Mutating a minibinder against a plant MADS-box protein

The binder covered a largely hydrophobic surface formed by a long helix of the target, the beta strand that follows it, and helices further along the chain. The target was a MADS-box domain-containing protein from a flowering plant, and the binder was a 63-residue miniprotein.

Target sequence: MGRGKVELKRIENKINRQVTFAKRRNGLLKKAYELSVLCDAEVALIIFSARGKLYEFCSGPSITKTLERYDRCSYGAQEGKLAGNDTEVRRTIIREVIYHYR

Starting binder: MIKLFLSLSGSEDAEEQIRKFIREFKKQNKDPEEAERVAEKAEKIYEFMKELAKDNPFVSLII

In silico complex, binder last:
């Protein structure tokens, strides 16, 4: 049973990457949902792949609504105010996702 | 209401953000068993995000 290691590895790598990504994404979604129940919170998951594909999940009815609500409710206050790096990175990401789904 | 934003787009502060989330949850929730469950779930989420970030340059979770 002589299978070319390079050829087999290339095919397995493509298949394994697709299957592993879906399993890890689904596992992450399950954990995020479980955490949202524990914290009585909404969850939004955003994955932007190197291939330019966007994957998202929202426990509420609209990911854009969840993102807008999150931006409005940042810690309920400006705790750690003037730590603008995190806030501006968050705002930029929210805008990119909203723009993508226009 | 407790919010968490995790981003692994090459940011090394994602671990700090998860620790901050756990600290804030413990401040607002006095039930130690619930706080431990939240911390465990958050750590698992971070582990899954790290695995996804190996092949995806942008992974963000918002709670």
């Amino acid at each position: 049973m002589g299978r070319g290691k390079v050829e087999l590895k290339r095919i397995e790598n493509k298949i394994n990457r697709q299957v592993t990504f879906a399993k890890r994404r689904n596992g992450l979604l399950k954990k995020a949902y479980e955490l949202s129940v524990l914290c009585d919170a909404e969850v939004a998951l955003i994955i932007f792949s190197a291939r330019g594909k966007l994957y998202e999940f929202c426990s509420g009815p609209s990911i854009t609504k969840t993102l807008e609500r999150y931006d409005r409710c940042s810690y309920g206050a400006q705790e750690g105010k003037l730590a603008g790096n995190d806030t501006e990175v968050r705002r930029t990401i929210i805008r990119e996702v909203i723009y993508h789904y226009r | 209401m407790i919010k968490l934003f995790l981003s692994l787009s090459g940011s090394e502060d994602a671990e700090e953000q998860i620790r901050k989330f756990i600290r804030e949850f413990k401040k607002q929730n006095k039930d130690p068993e619930e706080a431990e469950r939240v911390a465990e779930k958050a750590e698992k989420i971070y582990e899954f995000m790290k695995e996804l970030a190996k092949d995806n340059p942008f992974v963000s979770l918002i709670i």

At the start, the binder's second helix lay along target Phe21 to Cys39, and its second strand paired with the backbone of target Ala44, Ile46 and Phe48. Every structure and outcome here came from a prediction, with nothing measured in an assay. Each mutant was built on, and compared with, the best design up to that point, called the current lead.

The first mutant had histidine in place of Lys3, leucine in place of Lys41 and tyrosine in place of Ser60. Predicted affinity was higher, and it became the current lead. Leu41, in the second helix, gave up a salt bridge to target Glu34 but escaped the like charge of target Lys31 and packed against target Leu35 and Leu38. Tyr60 kept the strand's backbone hydrogen bond while covering target Ile46 and Ile93, and His3 settled against target Tyr70 and Cys73. Any of this added packing could have helped.

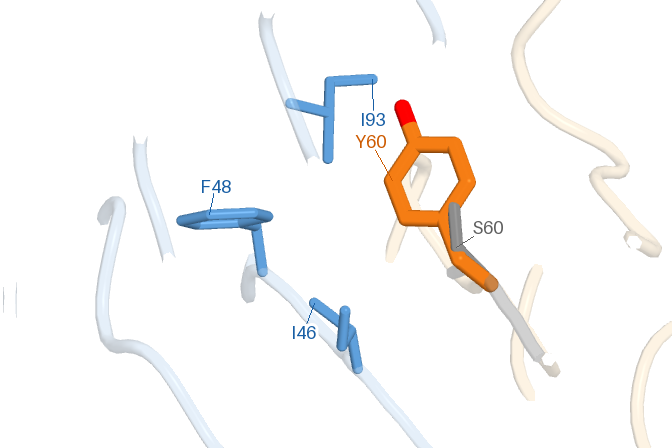
Tyrosine in place of Ser60 near target Ile46, Phe48 and Ile93, with the old side chain gray, the new one orange and target residues blue. These views use one predicted model apiece and draw its polar contacts as dashes; some don't hold up in repeat predictions, and the text doesn't count them.

Arginine in place of Glu36, with valine in place of Ile62, was predicted to be neutral and was not kept. Helix position 36 made no lasting contact either way. Val62 preserved the strand's hydrogen bond to target Ala44 and its packing on target Tyr70, and added target Leu67, while binder Phe21 lost its contacts.

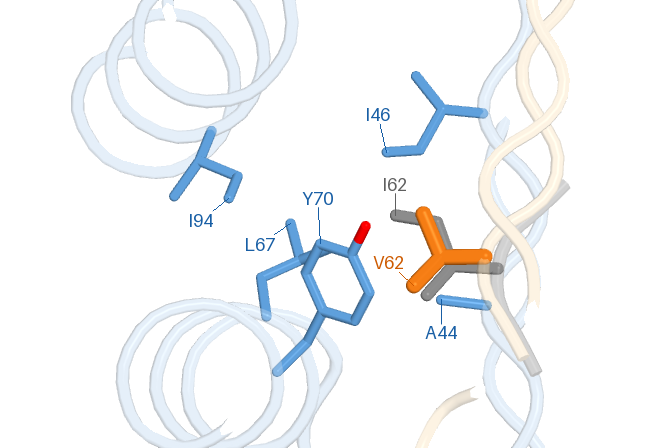
Valine in place of Ile62, with target Ala44, Leu67 and Tyr70.

Isoleucine in place of Phe48 and alanine in place of Pro57 were favored by the calculation, and both were carried forward. Ile48 still lay against Arg24, Leu28 and Lys31 on the target helix, so an aromatic ring seemed unnecessary there. In the loop, Ala57 touched target Phe21, whereas the proline had touched target Ala50. Either mutation could account for the gain.

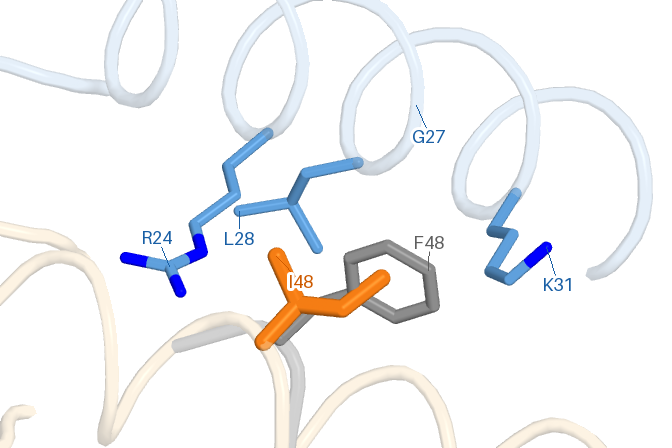
Isoleucine in place of Phe48, with target Arg24, Gly27, Leu28 and Lys31.

With tyrosine in place of His3, tryptophan in place of Arg37 and tyrosine in place of Leu41, predicted affinity was lower, so the current lead stayed. Tyr3 packed on target Tyr70 and Cys73, and Trp37 met target Leu38 as the arginine had. Tyr41 hydrogen-bonded to target Glu34 and traded target Leu35 for Leu38. These contacts offered no clear reason for the decline.

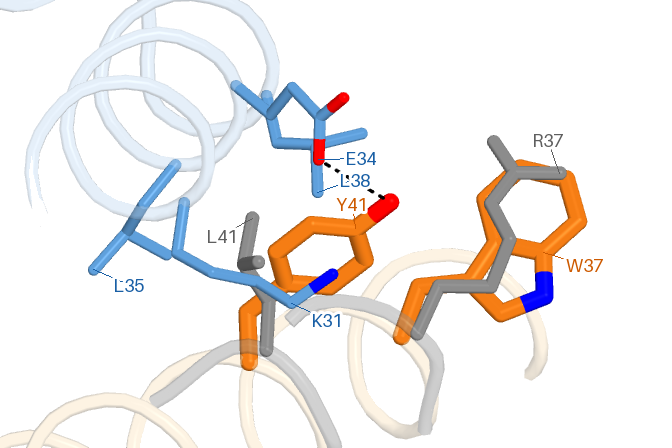
Tyrosine in place of Leu41 and tryptophan in place of Arg37, with target Lys31, Glu34, Leu35 and Leu38.

A mutant with tyrosine in place of both Val59 and Ile63 was computed to be strongly unfavorable. The strand residues kept their partners, target Ile47 for position 59 and target Leu35 and Val43 for position 63. The contacts therefore did not explain the result, though large rings may have fitted poorly where compact, branched side chains had been.

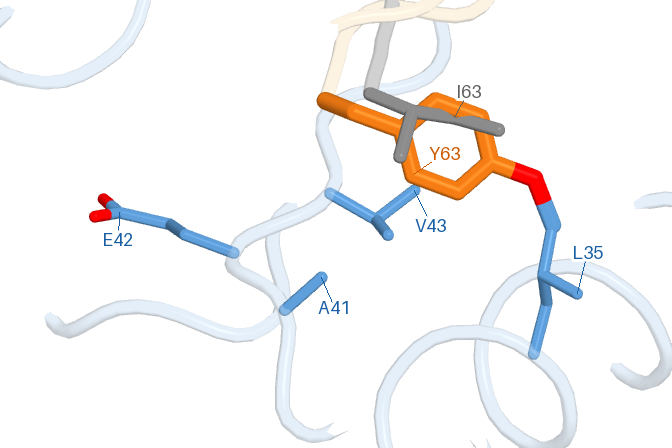
Tyrosine in place of Ile63, with target Leu35, Ala41, Glu42 and Val43.

Methionine in place of Phe5, glutamate in place of Ile45 and asparagine in place of Tyr60 together underperformed badly in silico. Met5, in the first strand, still reached target Tyr70 and Arg90. Glu45 formed a salt bridge with target Lys31, but abandoned target Leu28 and Leu35 and sat near the like charge of target Glu34. Asn60 retained only the backbone hydrogen bond. Lost hydrophobic coverage was the likely cost.

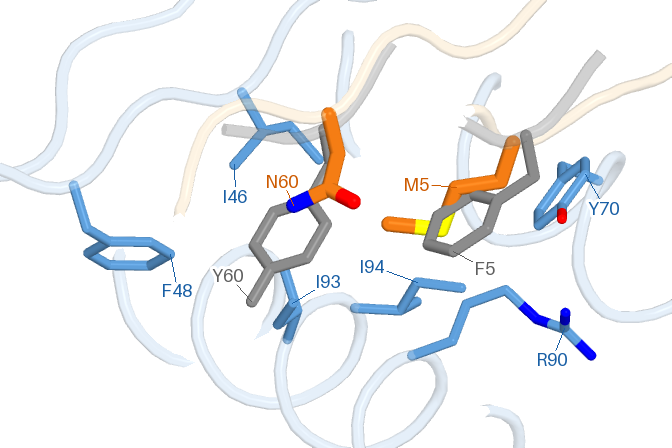
Asparagine in place of Tyr60 and methionine in place of Phe5, with target Ile46, Phe48, Tyr70, Arg90 and Ile93.

The same positions then took leucine in place of Phe5, aspartate in place of Ile45 and phenylalanine in place of Tyr60, which was predicted to be severely deleterious. The complex could not be modelled reliably, leaving no new contacts to read. A carboxylate facing the target's leucines was one plausible cause, and losing the ring at position 5 was another.

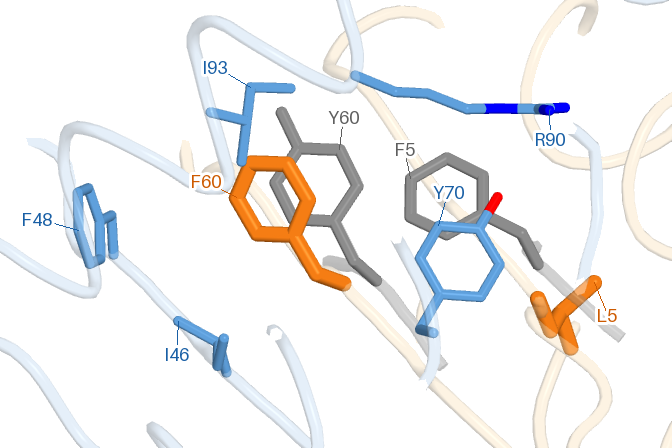
Phenylalanine in place of Tyr60 and leucine in place of Phe5, with target Ile46, Phe48, Tyr70, Arg90 and Ile93.

Valine in place of Ile48, phenylalanine in place of Glu51 and tyrosine in place of Asp55 left predicted affinity about the same, and were not adopted. Val48 no longer reached target Lys31. Phe51 exchanged the salt bridge with target Arg24 for packing on that residue and target Thr20, while Tyr55 found target Arg17 and Phe21. Gains and losses at this end of the helix may have cancelled.

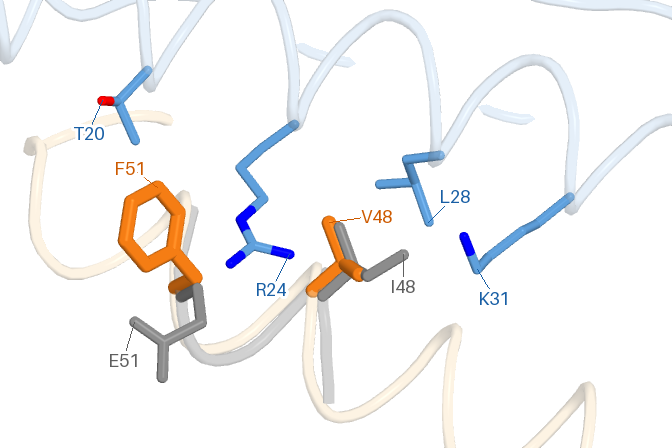
Valine in place of Ile48 and phenylalanine in place of Glu51, with target Thr20, Arg24, Leu28 and Lys31.

Leucine in place of Glu12, with glutamate in place of Leu61, was heavily disfavored by the calculation. No dependable binding pose emerged. Replacing Glu12 removed a loop charge near target Asp86, which seemed unlikely to hurt. Leu61, however, had rested on target Leu45, and a charge in that hydrophobic spot was the more probable problem.

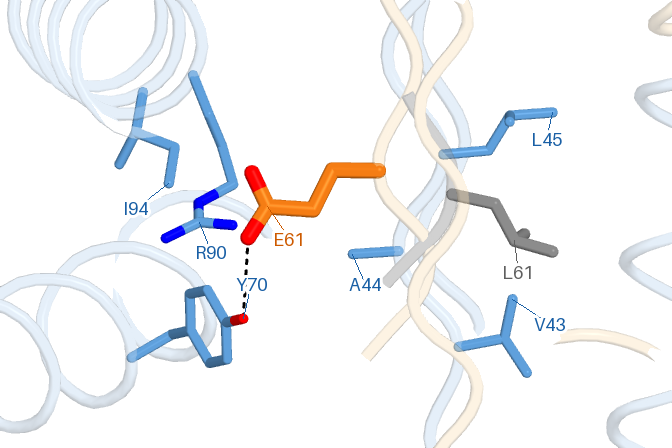
Glutamate in place of Leu61, with target Val43, Ala44 and Leu45.

Another mutant combined lysine in place of Glu34, tyrosine in place of Val38, phenylalanine in place of Leu41 and leucine in place of Asp55. It underperformed in silico. Lys34 and Tyr38 packed on target Cys39, Phe41 kept the leucine's partners, and Leu55 reached target Thr20 and Phe21. However, binder Lys44 and Ile48 lost target Lys31, and binder Glu51 lost its salt bridge. The bulkier residues may have disturbed the seating of the helix.

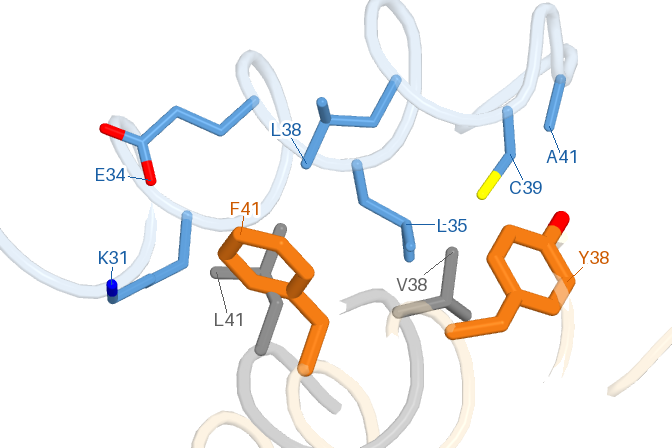
Phenylalanine in place of Leu41 and tyrosine in place of Val38, with target Lys31, Glu34, Leu35, Leu38 and Cys39.

Alanine in place of Leu8, methionine in place of Leu52 and valine in place of Ile62 were predicted to be beneficial, giving a new current lead. Loop position 8 had no stable contact before or after, and Val62 again added target Leu67. Met52 extended the leucine's packing on target Phe21 and Arg24 to target Arg25, Leu28 and Ile47. Since Val62 had appeared in a neutral mutant, the long, flexible methionine was the likeliest contributor, though it was not tested alone.

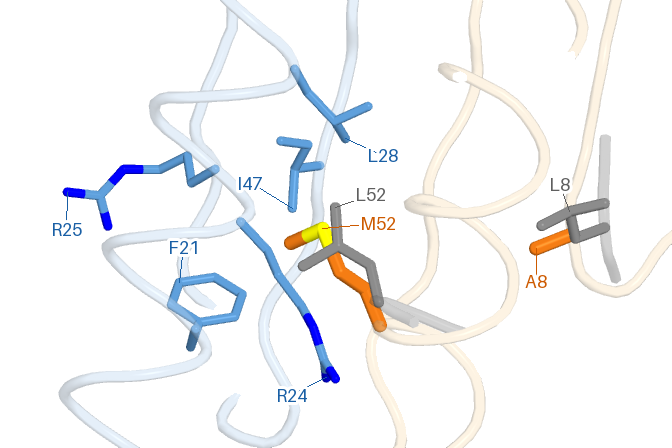
Methionine in place of Leu52 and alanine in place of Leu8, with target Phe21, Arg24, Arg25, Leu28 and Ile47.

Predicted affinity was far lower with leucine in place of Phe5 and glutamate in place of Asp55. Leu5 held on to target Arg90 but lost target Tyr70, and Glu55 only grazed target Arg24, where the aspartate had by now formed a salt bridge. Both mutations looked conservative, yet each removed a specific interaction.

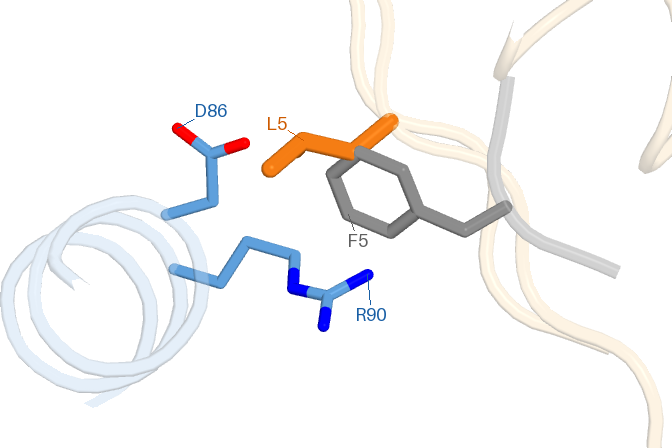
Leucine in place of Phe5, with target Asp86 and Arg90 and the old binder laid onto the new pose.

A mutant carrying alanine in place of Ile22, arginine in place of Glu34, glutamate in place of Lys44 and leucine in place of Tyr46 outperformed the current lead in silico and replaced it. Helix positions 22 and 46 had no persistent target contact in either design. Arg34 hydrogen-bonded to the backbone of target Leu38, which the glutamate had hardly reached. Glu44 turned a lysine-to-lysine contact into a salt bridge with target Lys31. These polar interactions plausibly supplied the gain.

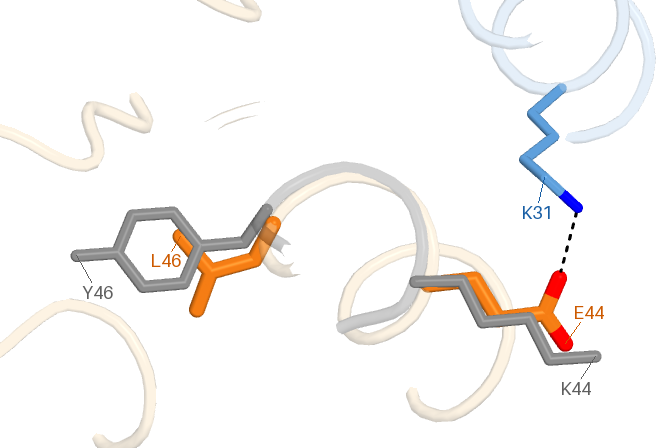
Glutamate in place of Lys44 and leucine in place of Tyr46, with target Lys31.

Leucine in place of Phe5, this time with tyrosine in place of Leu61, was computed to be highly unfavorable. Leu5 again lost target Tyr70. Tyr61 kept target Leu45, added target Leu28, Ala32 and Val43, and hydrogen-bonded to the backbone of that Leu28. Its wider reach either failed to offset the change at position 5 or brought strain of its own.

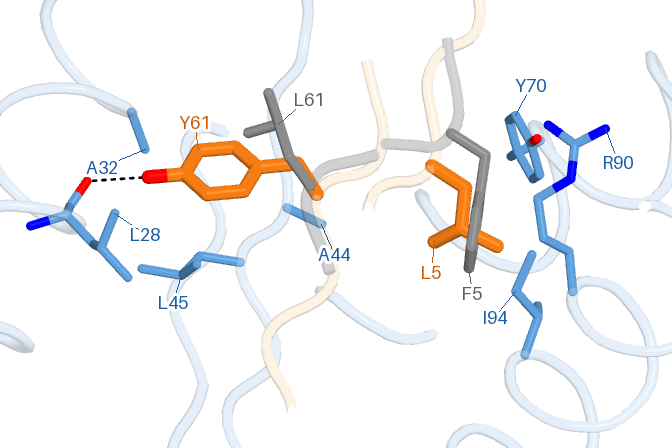
Tyrosine in place of Leu61 and leucine in place of Phe5, with target Leu28, Ala32, Leu45, Tyr70 and Arg90.

The calculation strongly disfavored methionine in place of both Phe5 and Ile45, combined with tryptophan in place of Val59 and arginine in place of Ile63. Met45 kept the isoleucine's partners and Trp59 added target Leu45. Met5, though, lost steady contact with the target, and Arg63 left target Leu35 for Glu42. Weaker hydrophobic packing at both ends of the chain may have been responsible.

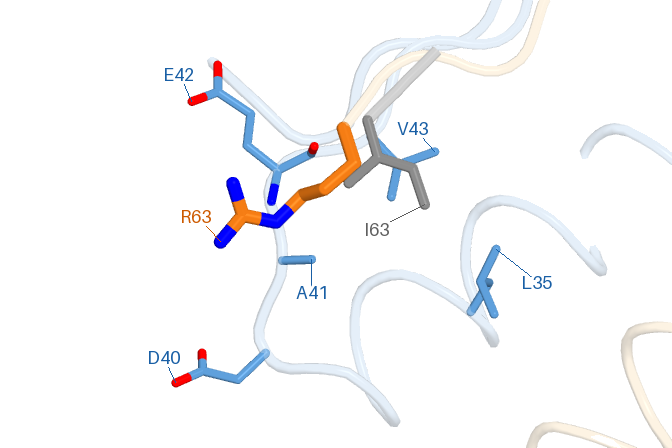
Arginine in place of Ile63, with target Leu35, Glu42 and Val43.

Histidine in place of Phe5, serine in place of Asn56 and alanine in place of Leu61 gave much lower predicted affinity. His5 hydrogen-bonded to target Tyr70 but lost target Arg90 and Ile94. Ala61 scarcely reached target Leu45, and loop position 56 remained marginal to the interface. The new hydrogen bond apparently could not replace the lost packing.

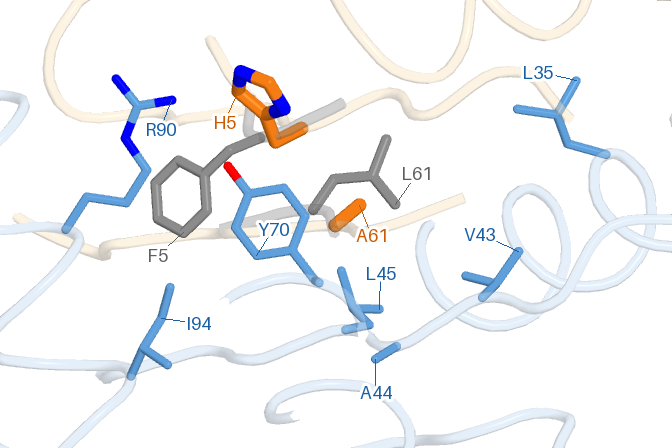
Histidine in place of Phe5 and alanine in place of Leu61, with target Leu45, Tyr70, Arg90 and Ile94.

Phenylalanine in place of Leu4, methionine in place of Arg34 and lysine in place of Leu61 were predicted to be very deleterious. The binder shifted on the target. Phe4 made only glancing contact, like the leucine before it, Met34 could not form the arginine's hydrogen bond, and Lys61 lost target Leu45. As with Glu61, a charge probably suited that site poorly.

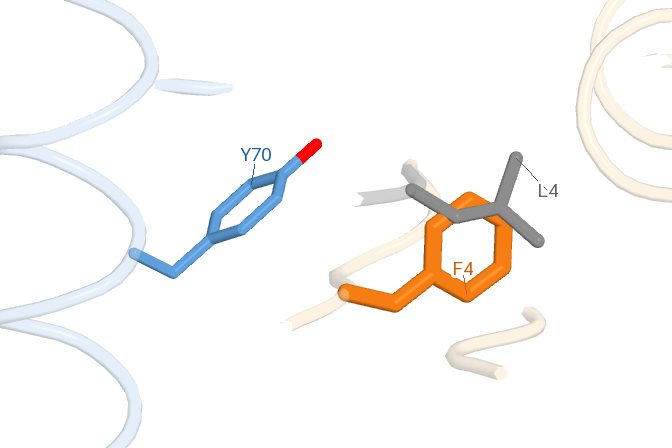
Phenylalanine in place of Leu4, with target Tyr70.

The best design overall was thus the mutant that introduced Ala22, Arg34, Glu44 and Leu46, and it also carried His3, Ala8, Leu41, Ile48, Met52, Ala57, Tyr60 and Val62. Its interface was modelled with confidence, and its predicted affinity was far higher than that of the starting binder.

Final binder: MIHLFLSASGSEDAEEQIRKFAREFKKQNKDPERAERVAELAEEILEIMKEMAKDNAFVYLVI

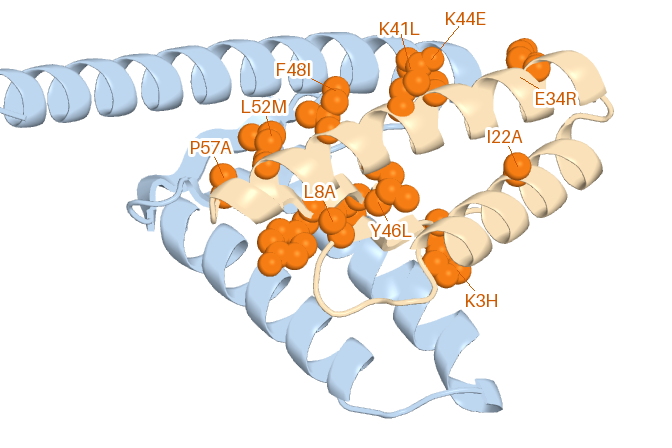
The final complex, with the target pale blue, the binder pale orange and side chains that differ from the start as orange spheres.

For this target, the predictions favored a paired strand and a helix that together covered its hydrophobic face. On the binder's strands, they favored Phe5 against target Tyr70, Arg90 and Ile94, Leu61 on target Leu45, Tyr60 over target Ile46 and Ile93, and branched aliphatic residues at 59, 62 and 63. On the helix, they favored aliphatic side chains at 41, 45 and 48 and methionine at 52, along the target's Phe21 and leucines. Charges fitted at the edges, with acids at binder 44, 51 and 55 facing target Lys31 and Arg24, and arginine at binder 34 reaching the target backbone.

The predictions argued against replacing binder Phe5 or Leu61, placing charges at 45, 61 or 63, and putting aromatic rings at 38, 41, 59 or 63. Every mutant carried several mutations, so these preferences for single positions were inferences, best supported at 5 and 61, where varied replacements always came with large predicted losses.